# Nanobody variants against a Streptomyces STAS domain-containing protein

The target was a STAS domain-containing protein from Streptomyces.

Target sequence: MGALWGVRLWGDFDAESIHVVERVTYEVLHSSLAPVVFDLRHVTFANTALLNHLIALRRHRRVGLIGADRLMRLMIEVSGAELPVFPDLAAALSALSADDTP

Starting nanobody, numbered sequentially along the chain: EVQLVESGGGVVQPGGSLRLSCAASGFTLSDMIYYWYRQAAGIERELIASISIGGITDYVDSVKGRFTISRDNSENTMYLQMNSLRAEDTGLYYCAAENSRDGFKVEIFKIYWGQGTLVTVSS

Predicted structure:
Amino acid sequence: MGALWGVRLWGDFDAESIHVVERVTYEVLHSSLAPVVFDLRHVTFANTALLNHLIALRRHRRVGLIGADRLMRLMIEVSGAELPVFPDLAAALSALSADDTP
Amino acid sequence: EVQLVESGGGVVQPGGSLRLSCAASGFTLSDMIYYWYRQAAGIERELIASISIGGITDYVDSVKGRFTISRDNSENTMYLQMNSLRAEDTGLYYCAAENSRDGFKVEIFKIYWGQGTLVTVSS
Repeated sequence: MGALWGVRLWGDFDAESIHVVERVTYEVLHSSLAPVVFDLRHVTFANTALLNHLIALRRHRRVGLIGADRLMRLMIEVSGAELPVFPDLAAALSALSADDTP
Repeated sequence: EVQLVESGGGVVQPGGSLRLSCAASGFTLSDMIYYWYRQAAGIERELIASISIGGITDYVDSVKGRFTISRDNSENTMYLQMNSLRAEDTGLYYCAAENSRDGFKVEIFKIYWGQGTLVTVSS
């Protein structure tokens, strides 16, 4: 039995729109120390604004991704960021929850 | 304080029926999306059924017509009715619950995960 927070994103994310994600992740950080999964399956465009936010959040929480497209995966690889990508939510839950066991 | 507890697993013959339960505590059942997953030995965990907040159900093709997901808000419990069971349905069955709200561009959700109940279909 386990639990984790998730943030599901829809549409385009760049420097002009990343603030909506920032507000949500601030709320998550104040509510729990649990790992966070980002669901990117409905993202139509994202650039380094989203990537940099995820890297910053990782300093405070374990972060995993589902639905990262080819560009996001390439940006993660090039940056050297430790942002694991999972094939689906069940895989993310298993991996992130297992690390929280006593 | 939030817990999901699966029960109802057991040994059953091919063609038989079994009803799994997922009892929830610490939240109101009607505010959640519910899922059933299963995992056979050596195989990746598979999403097999879901029921939305509005009661819309969805199933993978391999169980469609044989399994029915439902919920009973008065008992704070979700169910998986499994009929016409086959050997390939053998596995560990997990329930999960997702507390999510519709939002513009960004949606927060929290997902809870049970420990599973074993179903064995053998003659």

All structures and effects on binding described here were a computational model's estimates, presumably reasonable but not measured.

1. The first mutant, I108L/K110L, altered the binder's CDR3, where I108 lay against target W5, V24 and V28, and K110 against target W5. Under these swaps, predicted affinity held steady, and the starting design remained the running best. Both leucines kept the old partners, suggesting that contact with target W5 did not require lysine's charge.

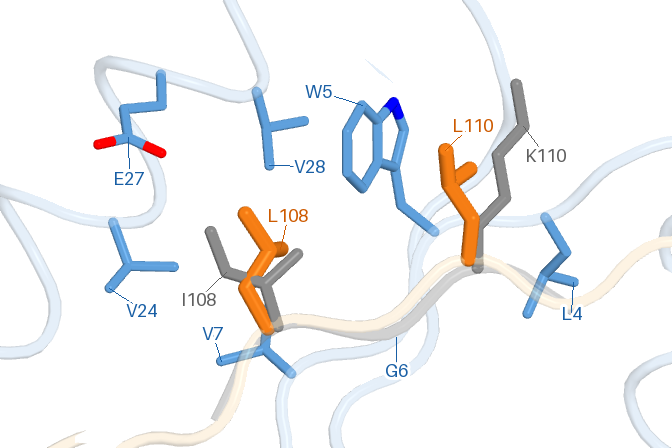
I108L/K110L near target W5, V24 and V28, with old side chains in gray, new ones in orange and target residues in blue. The close-ups each come from a single predicted structure, whose polar contacts are dashed; the text goes by what most predictions agree on, which may be fewer bonds.

2. In E107F/F109T, the original glutamate had a backbone hydrogen bond and a salt bridge to target R8, while the phenylalanine bonded to the backbone of target G6 and touched G6, V7, R8, V37 and L89. According to the structural model, the pair decreased binding. The binder could not be placed reliably. Losing either the charge pair or the broad aromatic contact could have been responsible.

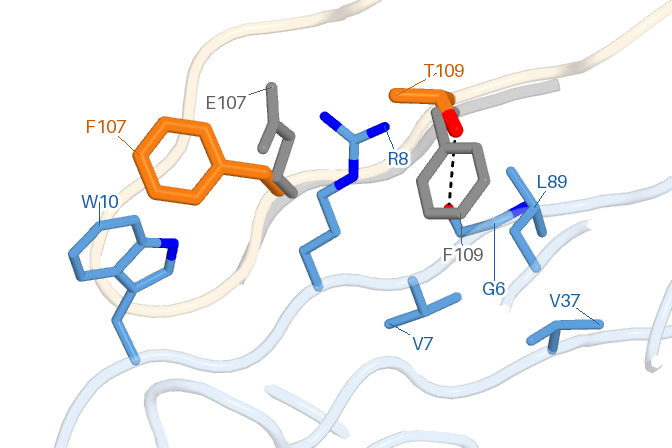
E107F/F109T beside target G6, R8, W10, V37 and L89.

3. E107V changed only the glutamate paired with target R8. With it installed, the nanobody was predicted to be an equivalent binder, and the swap was not kept. Valine preserved the backbone bond and leaned on target W10, a nonpolar contact that may have offset the missing salt bridge.

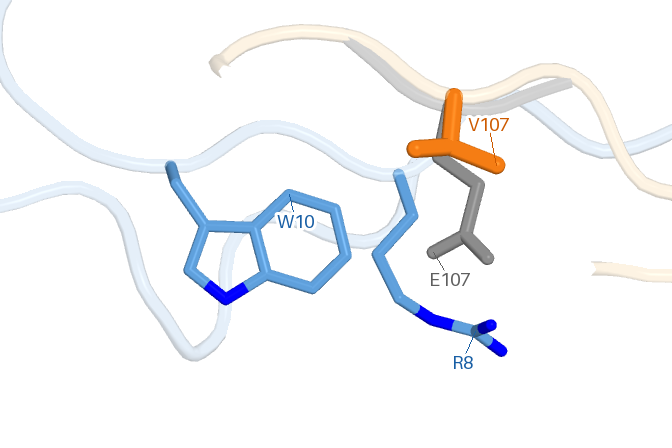
E107V beside target R8 and W10.

4. K105W/I111Y introduced two aromatics. Binder K105 had hydrogen-bonded to the backbone of target W10 and D12 and touched F13; binder I111 had bonded to the backbone of target L4 and nestled among L4, L89 and L93. Computed affinity fell sharply. No dependable complex emerged, so crowding by either larger ring was only a possible explanation.

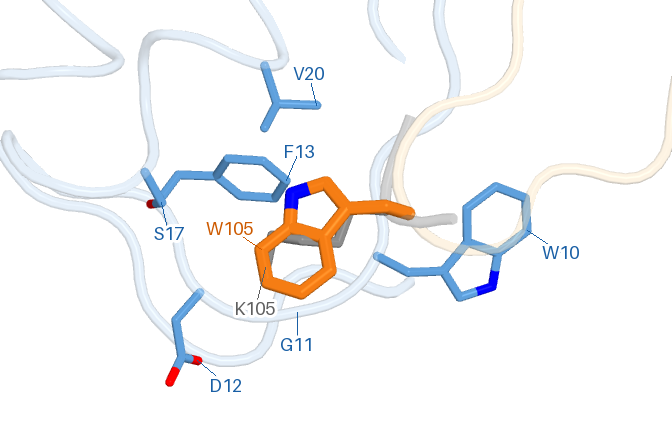
K105W near target W10, D12 and F13.

5. Y112F removed the hydroxyl from a binder tyrosine resting on target A3. In the model, binding was essentially unaffected, and the running best stayed the same. Phenylalanine still met target A3, and binder W113 added contacts with target A3 and L4. The hydroxyl appeared dispensable.

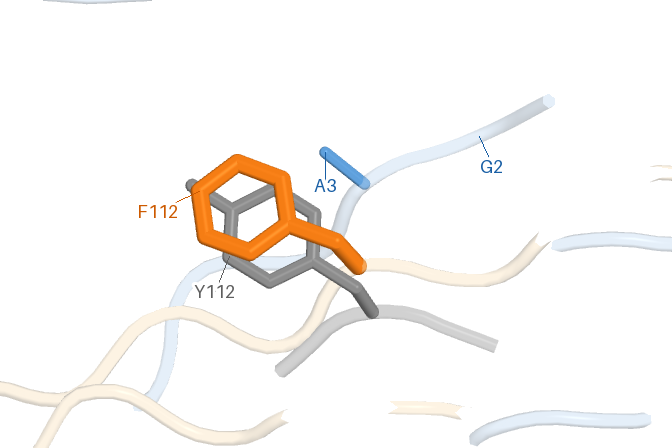
Y112F beside target G2 and A3.

6. E98T replaced the other CDR3 glutamate that formed a salt bridge with target R8. The mutant was expected to be an inferior binder. Its position on the target was uncertain, but a short, neutral threonine presumably could not stand in for a carboxylate facing arginine.

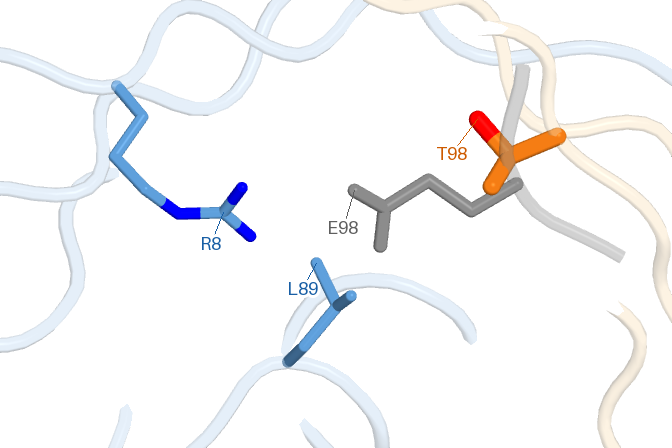
E98T near target R8 and L89.

7. I108L/K110I returned to the binder isoleucine on target W5, V24 and V28 and the lysine on target W5. Under this pair, predicted affinity went up, and the mutant became the running best. Both new residues kept those partners. The only difference from mutant 1 was isoleucine in place of leucine at 110. The contacts did not explain the advantage, though a β-branched residue may have favored the extended backbone that paired with the target's strand.

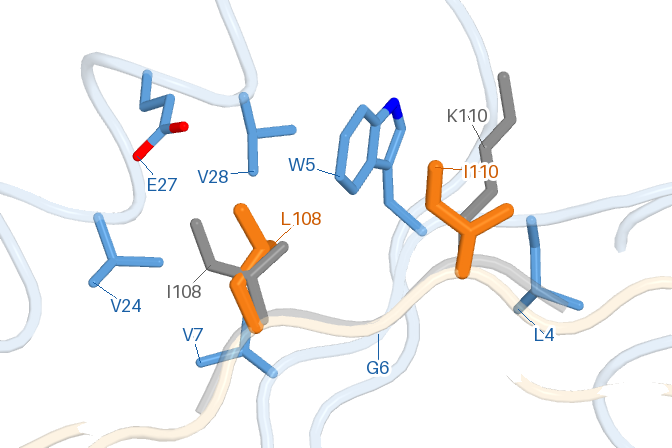
I108L/K110I near target W5, V24 and V28.

8. E107Q put an amide in place of the binder carboxylate that bridged to target R8. The model indicated increased binding, and the swap was carried forward. Glutamine retained the backbone bond, made a further hydrogen bond to target R8 and lay against W10. It probably combined a polar link like glutamate's with the packing that valine had offered.

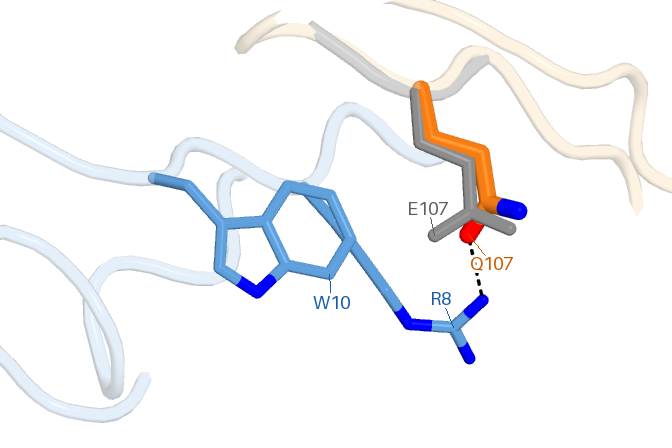
E107Q beside target R8 and W10.

9. F109Y/I111N made two binder positions more polar. In the running best, F109 contacted target G6 and R8, and I111 shared a backbone bond with target L4. With both swaps installed, the nanobody was predicted to be a poorer binder. The backbone bonds survived, but tyrosine no longer touched target R8, and binder E98 lost its salt bridge. The hydroxyl may have disturbed the arginine's surroundings, although the asparagine could also have contributed.

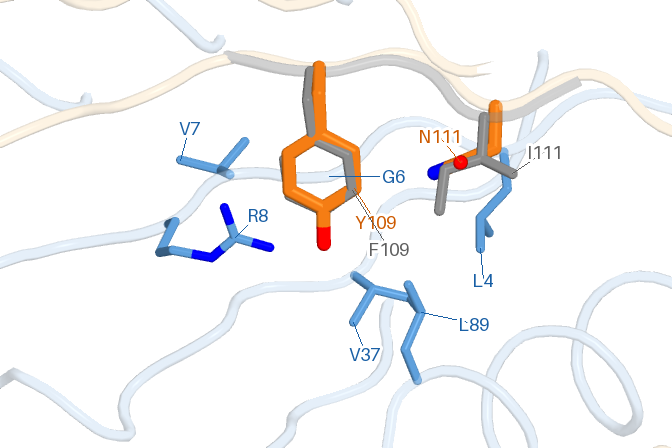
F109Y/I111N near target L4, G6, R8 and L89.

10. Y34N changed a CDR1 residue that had no consistent contact with the target. Modelled affinity rose, making this mutant the running best. Asparagine likewise made no lasting contact, while binder F109 now reached target L89. The effect was presumably indirect, and its mechanism was unclear.

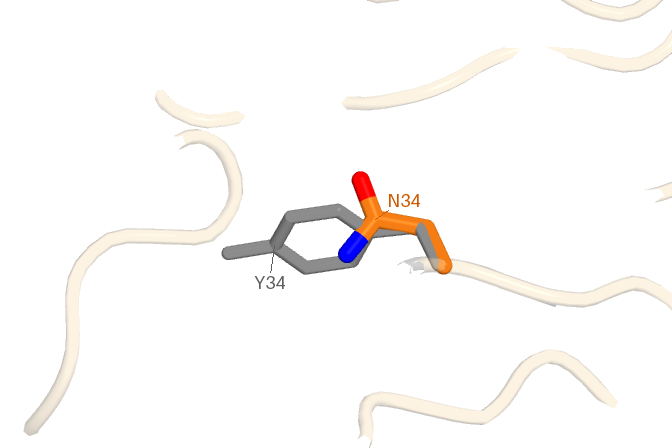
Y34N, with no target residue near enough to be drawn.

11. Q107I replaced the binder glutamine that hydrogen-bonded to target R8 and lay against R8 and W10. According to the model, it greatly decreased binding. Isoleucine kept only the backbone bond and the W10 contact; binder F109 also lost target L89, and binder I111 lost target L4. Since valine had earlier matched glutamate, the drop likely reflected the loss of glutamine's particular fit and of nearby packing more than any intolerance of nonpolar residues.

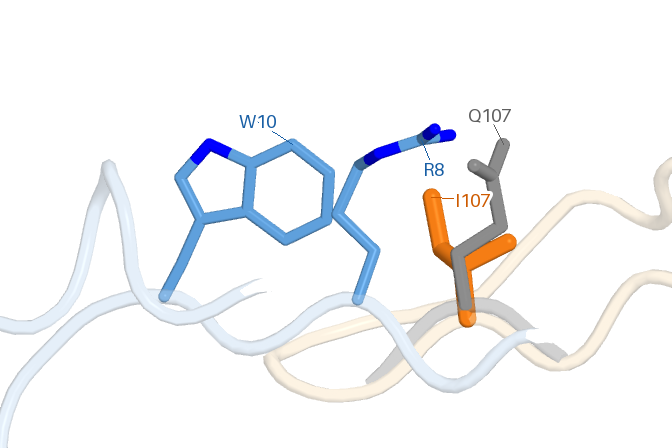
Q107I beside target R8 and W10.

12. F104V/F109L removed two binder rings, the first just grazing target V20 and the second seated on target G6, R8 and L89. The resulting nanobody was expected to be an inferior binder. V104 remained peripheral, whereas L109 fell short of target L89. Binder E98 lost its salt bridge, and binder I111 its packing with target L4. These changes pointed toward position 109, though neither swap was tried alone.

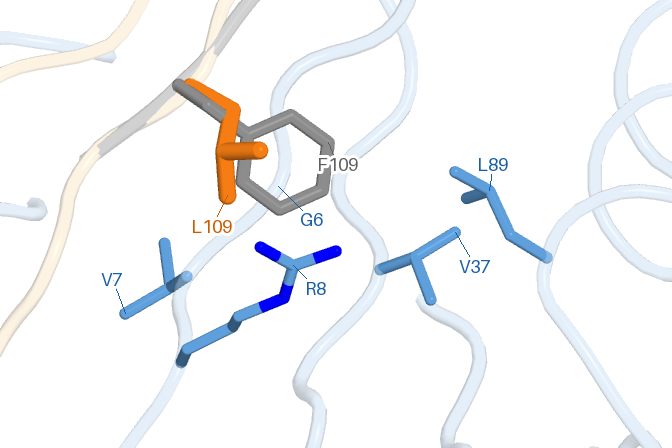
F109L near target G6, R8 and L89.

13. K105I/L108R exchanged the binder lysine that engaged target W10, D12 and F13 and the leucine that touched target W5 and V24. Under these swaps, predicted affinity dropped steeply. I105 kept the backbone bond to target W10 and met V20, but gave up D12 and F13. R108 left target W5 and V24, touched V28 and formed a salt bridge with E27, which lost its bridge to binder R101. The mutant seemed merely to trade one ion pair for another while shedding a hydrogen bond and aromatic contacts.

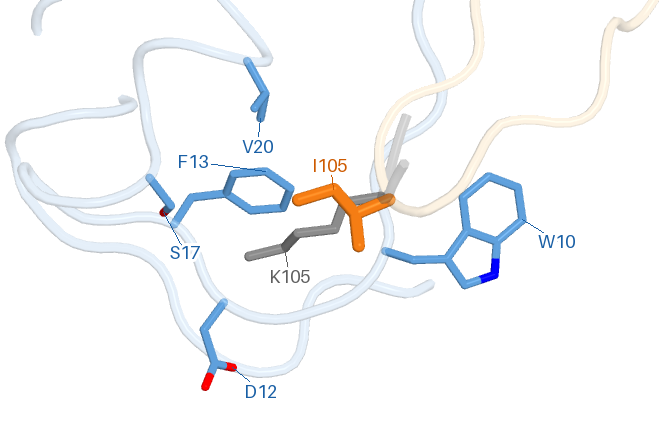
K105I near target W10, D12, F13 and V20.

14. E98W placed a bulky indole where the binder's glutamate paired with target R8. The model indicated decreased binding. Tryptophan only brushed the arginine. Together with E98T, this suggested that the position needed its negative charge, for which neither a small nor a large neutral residue compensated.

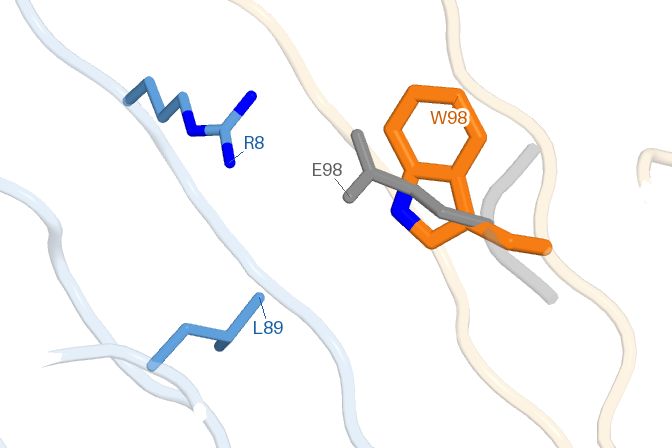
E98W near target R8 and L89.

15. V106I/I111L altered two aliphatic binder residues, the valine lying against target L9, V20 and V24 and the isoleucine against target L4 and L93. With the pair installed, the nanobody was predicted to be a superior binder and became the running best. I106 additionally reached target V7 and V21. L111 kept its backbone bond to target L4 but packed only against L93. Fuller occupation of the hydrophobic patch between the target's strand and helix by I106 was a plausible cause, although the swaps were not separated.

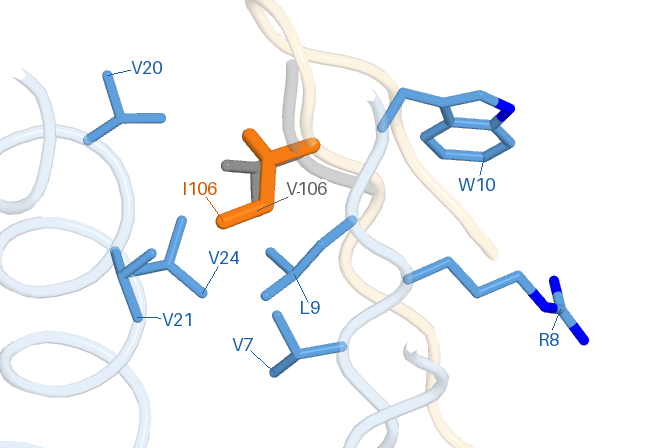
V106I among target V7, L9, V20, V21 and V24.

16. F109Y/L111Y put tyrosines where the binder's phenylalanine met target G6, R8 and L89 and its leucine met target L93. Computed affinity went down by a wide margin. Y109 retained only target G6, while Y111 still touched target L93. Binder E98 lost its salt bridge, and binder framework residue Y37 parted from target A90 and L93. The changes around target R8 echoed mutant 9, and the extra bulk at 111 may also have held the framework away from the target's helix.

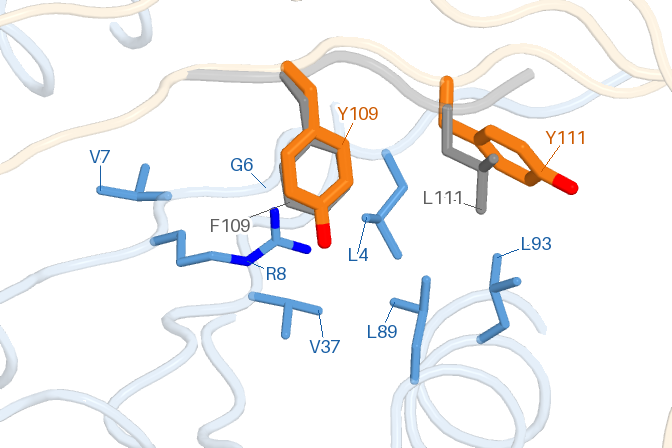
F109Y/L111Y near target L4, G6, R8, L89 and L93.

The best design overall was mutant 15, which carried Y34N/V106I/E107Q/I108L/K110I/I111L relative to the start. It was predicted to bind far better than the starting nanobody, and its interface was modelled with confidence.

Final sequence: EVQLVESGGGVVQPGGSLRLSCAASGFTLSDMINYWYRQAAGIERELIASISIGGITDYVDSVKGRFTISRDNSENTMYLQMNSLRAEDTGLYYCAAENSRDGFKIQLFILYWGQGTLVTVSS

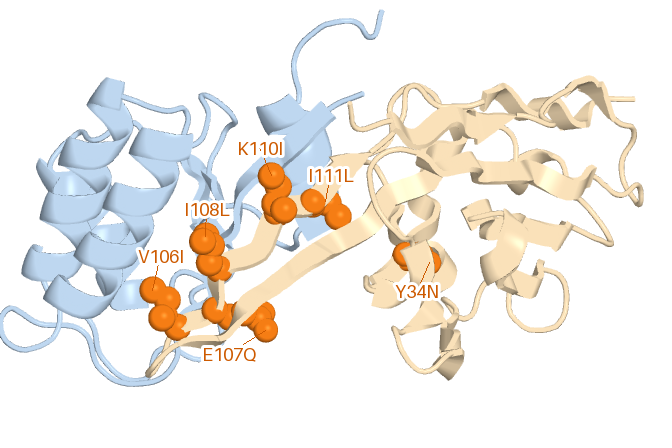
The whole final complex, with the target in pale blue, the binder in pale orange and side chains that differ from the start as orange spheres.

The predictions favored a binder whose CDR3 ran alongside the target's N-terminal strand, with backbone hydrogen bonds from binder positions 105, 107, 109, 111 and 113 to target W10, R8, G6, L4 and G2, respectively. Aliphatic side chains suited the nonpolar surfaces: isoleucine at 106 between the target's strand and helix, leucine at 108 and isoleucine at 110 around target W5, and leucine or isoleucine at 111 against target L93. Target R8 was best served by glutamate at 98, glutamine at 107 and phenylalanine at 109. Lysine at 105 engaged the target's W10 to F13 loop, position 112 accepted tyrosine or phenylalanine, and asparagine was preferred to tyrosine at 34.

The predictions argued against neutral residues at binder position 98 and against isoleucine in place of glutamine at 107. They also disfavored replacing binder F109 or K105, or placing arginine at 108 or tyrosine or asparagine at 111, although these cautions rested only on paired swaps.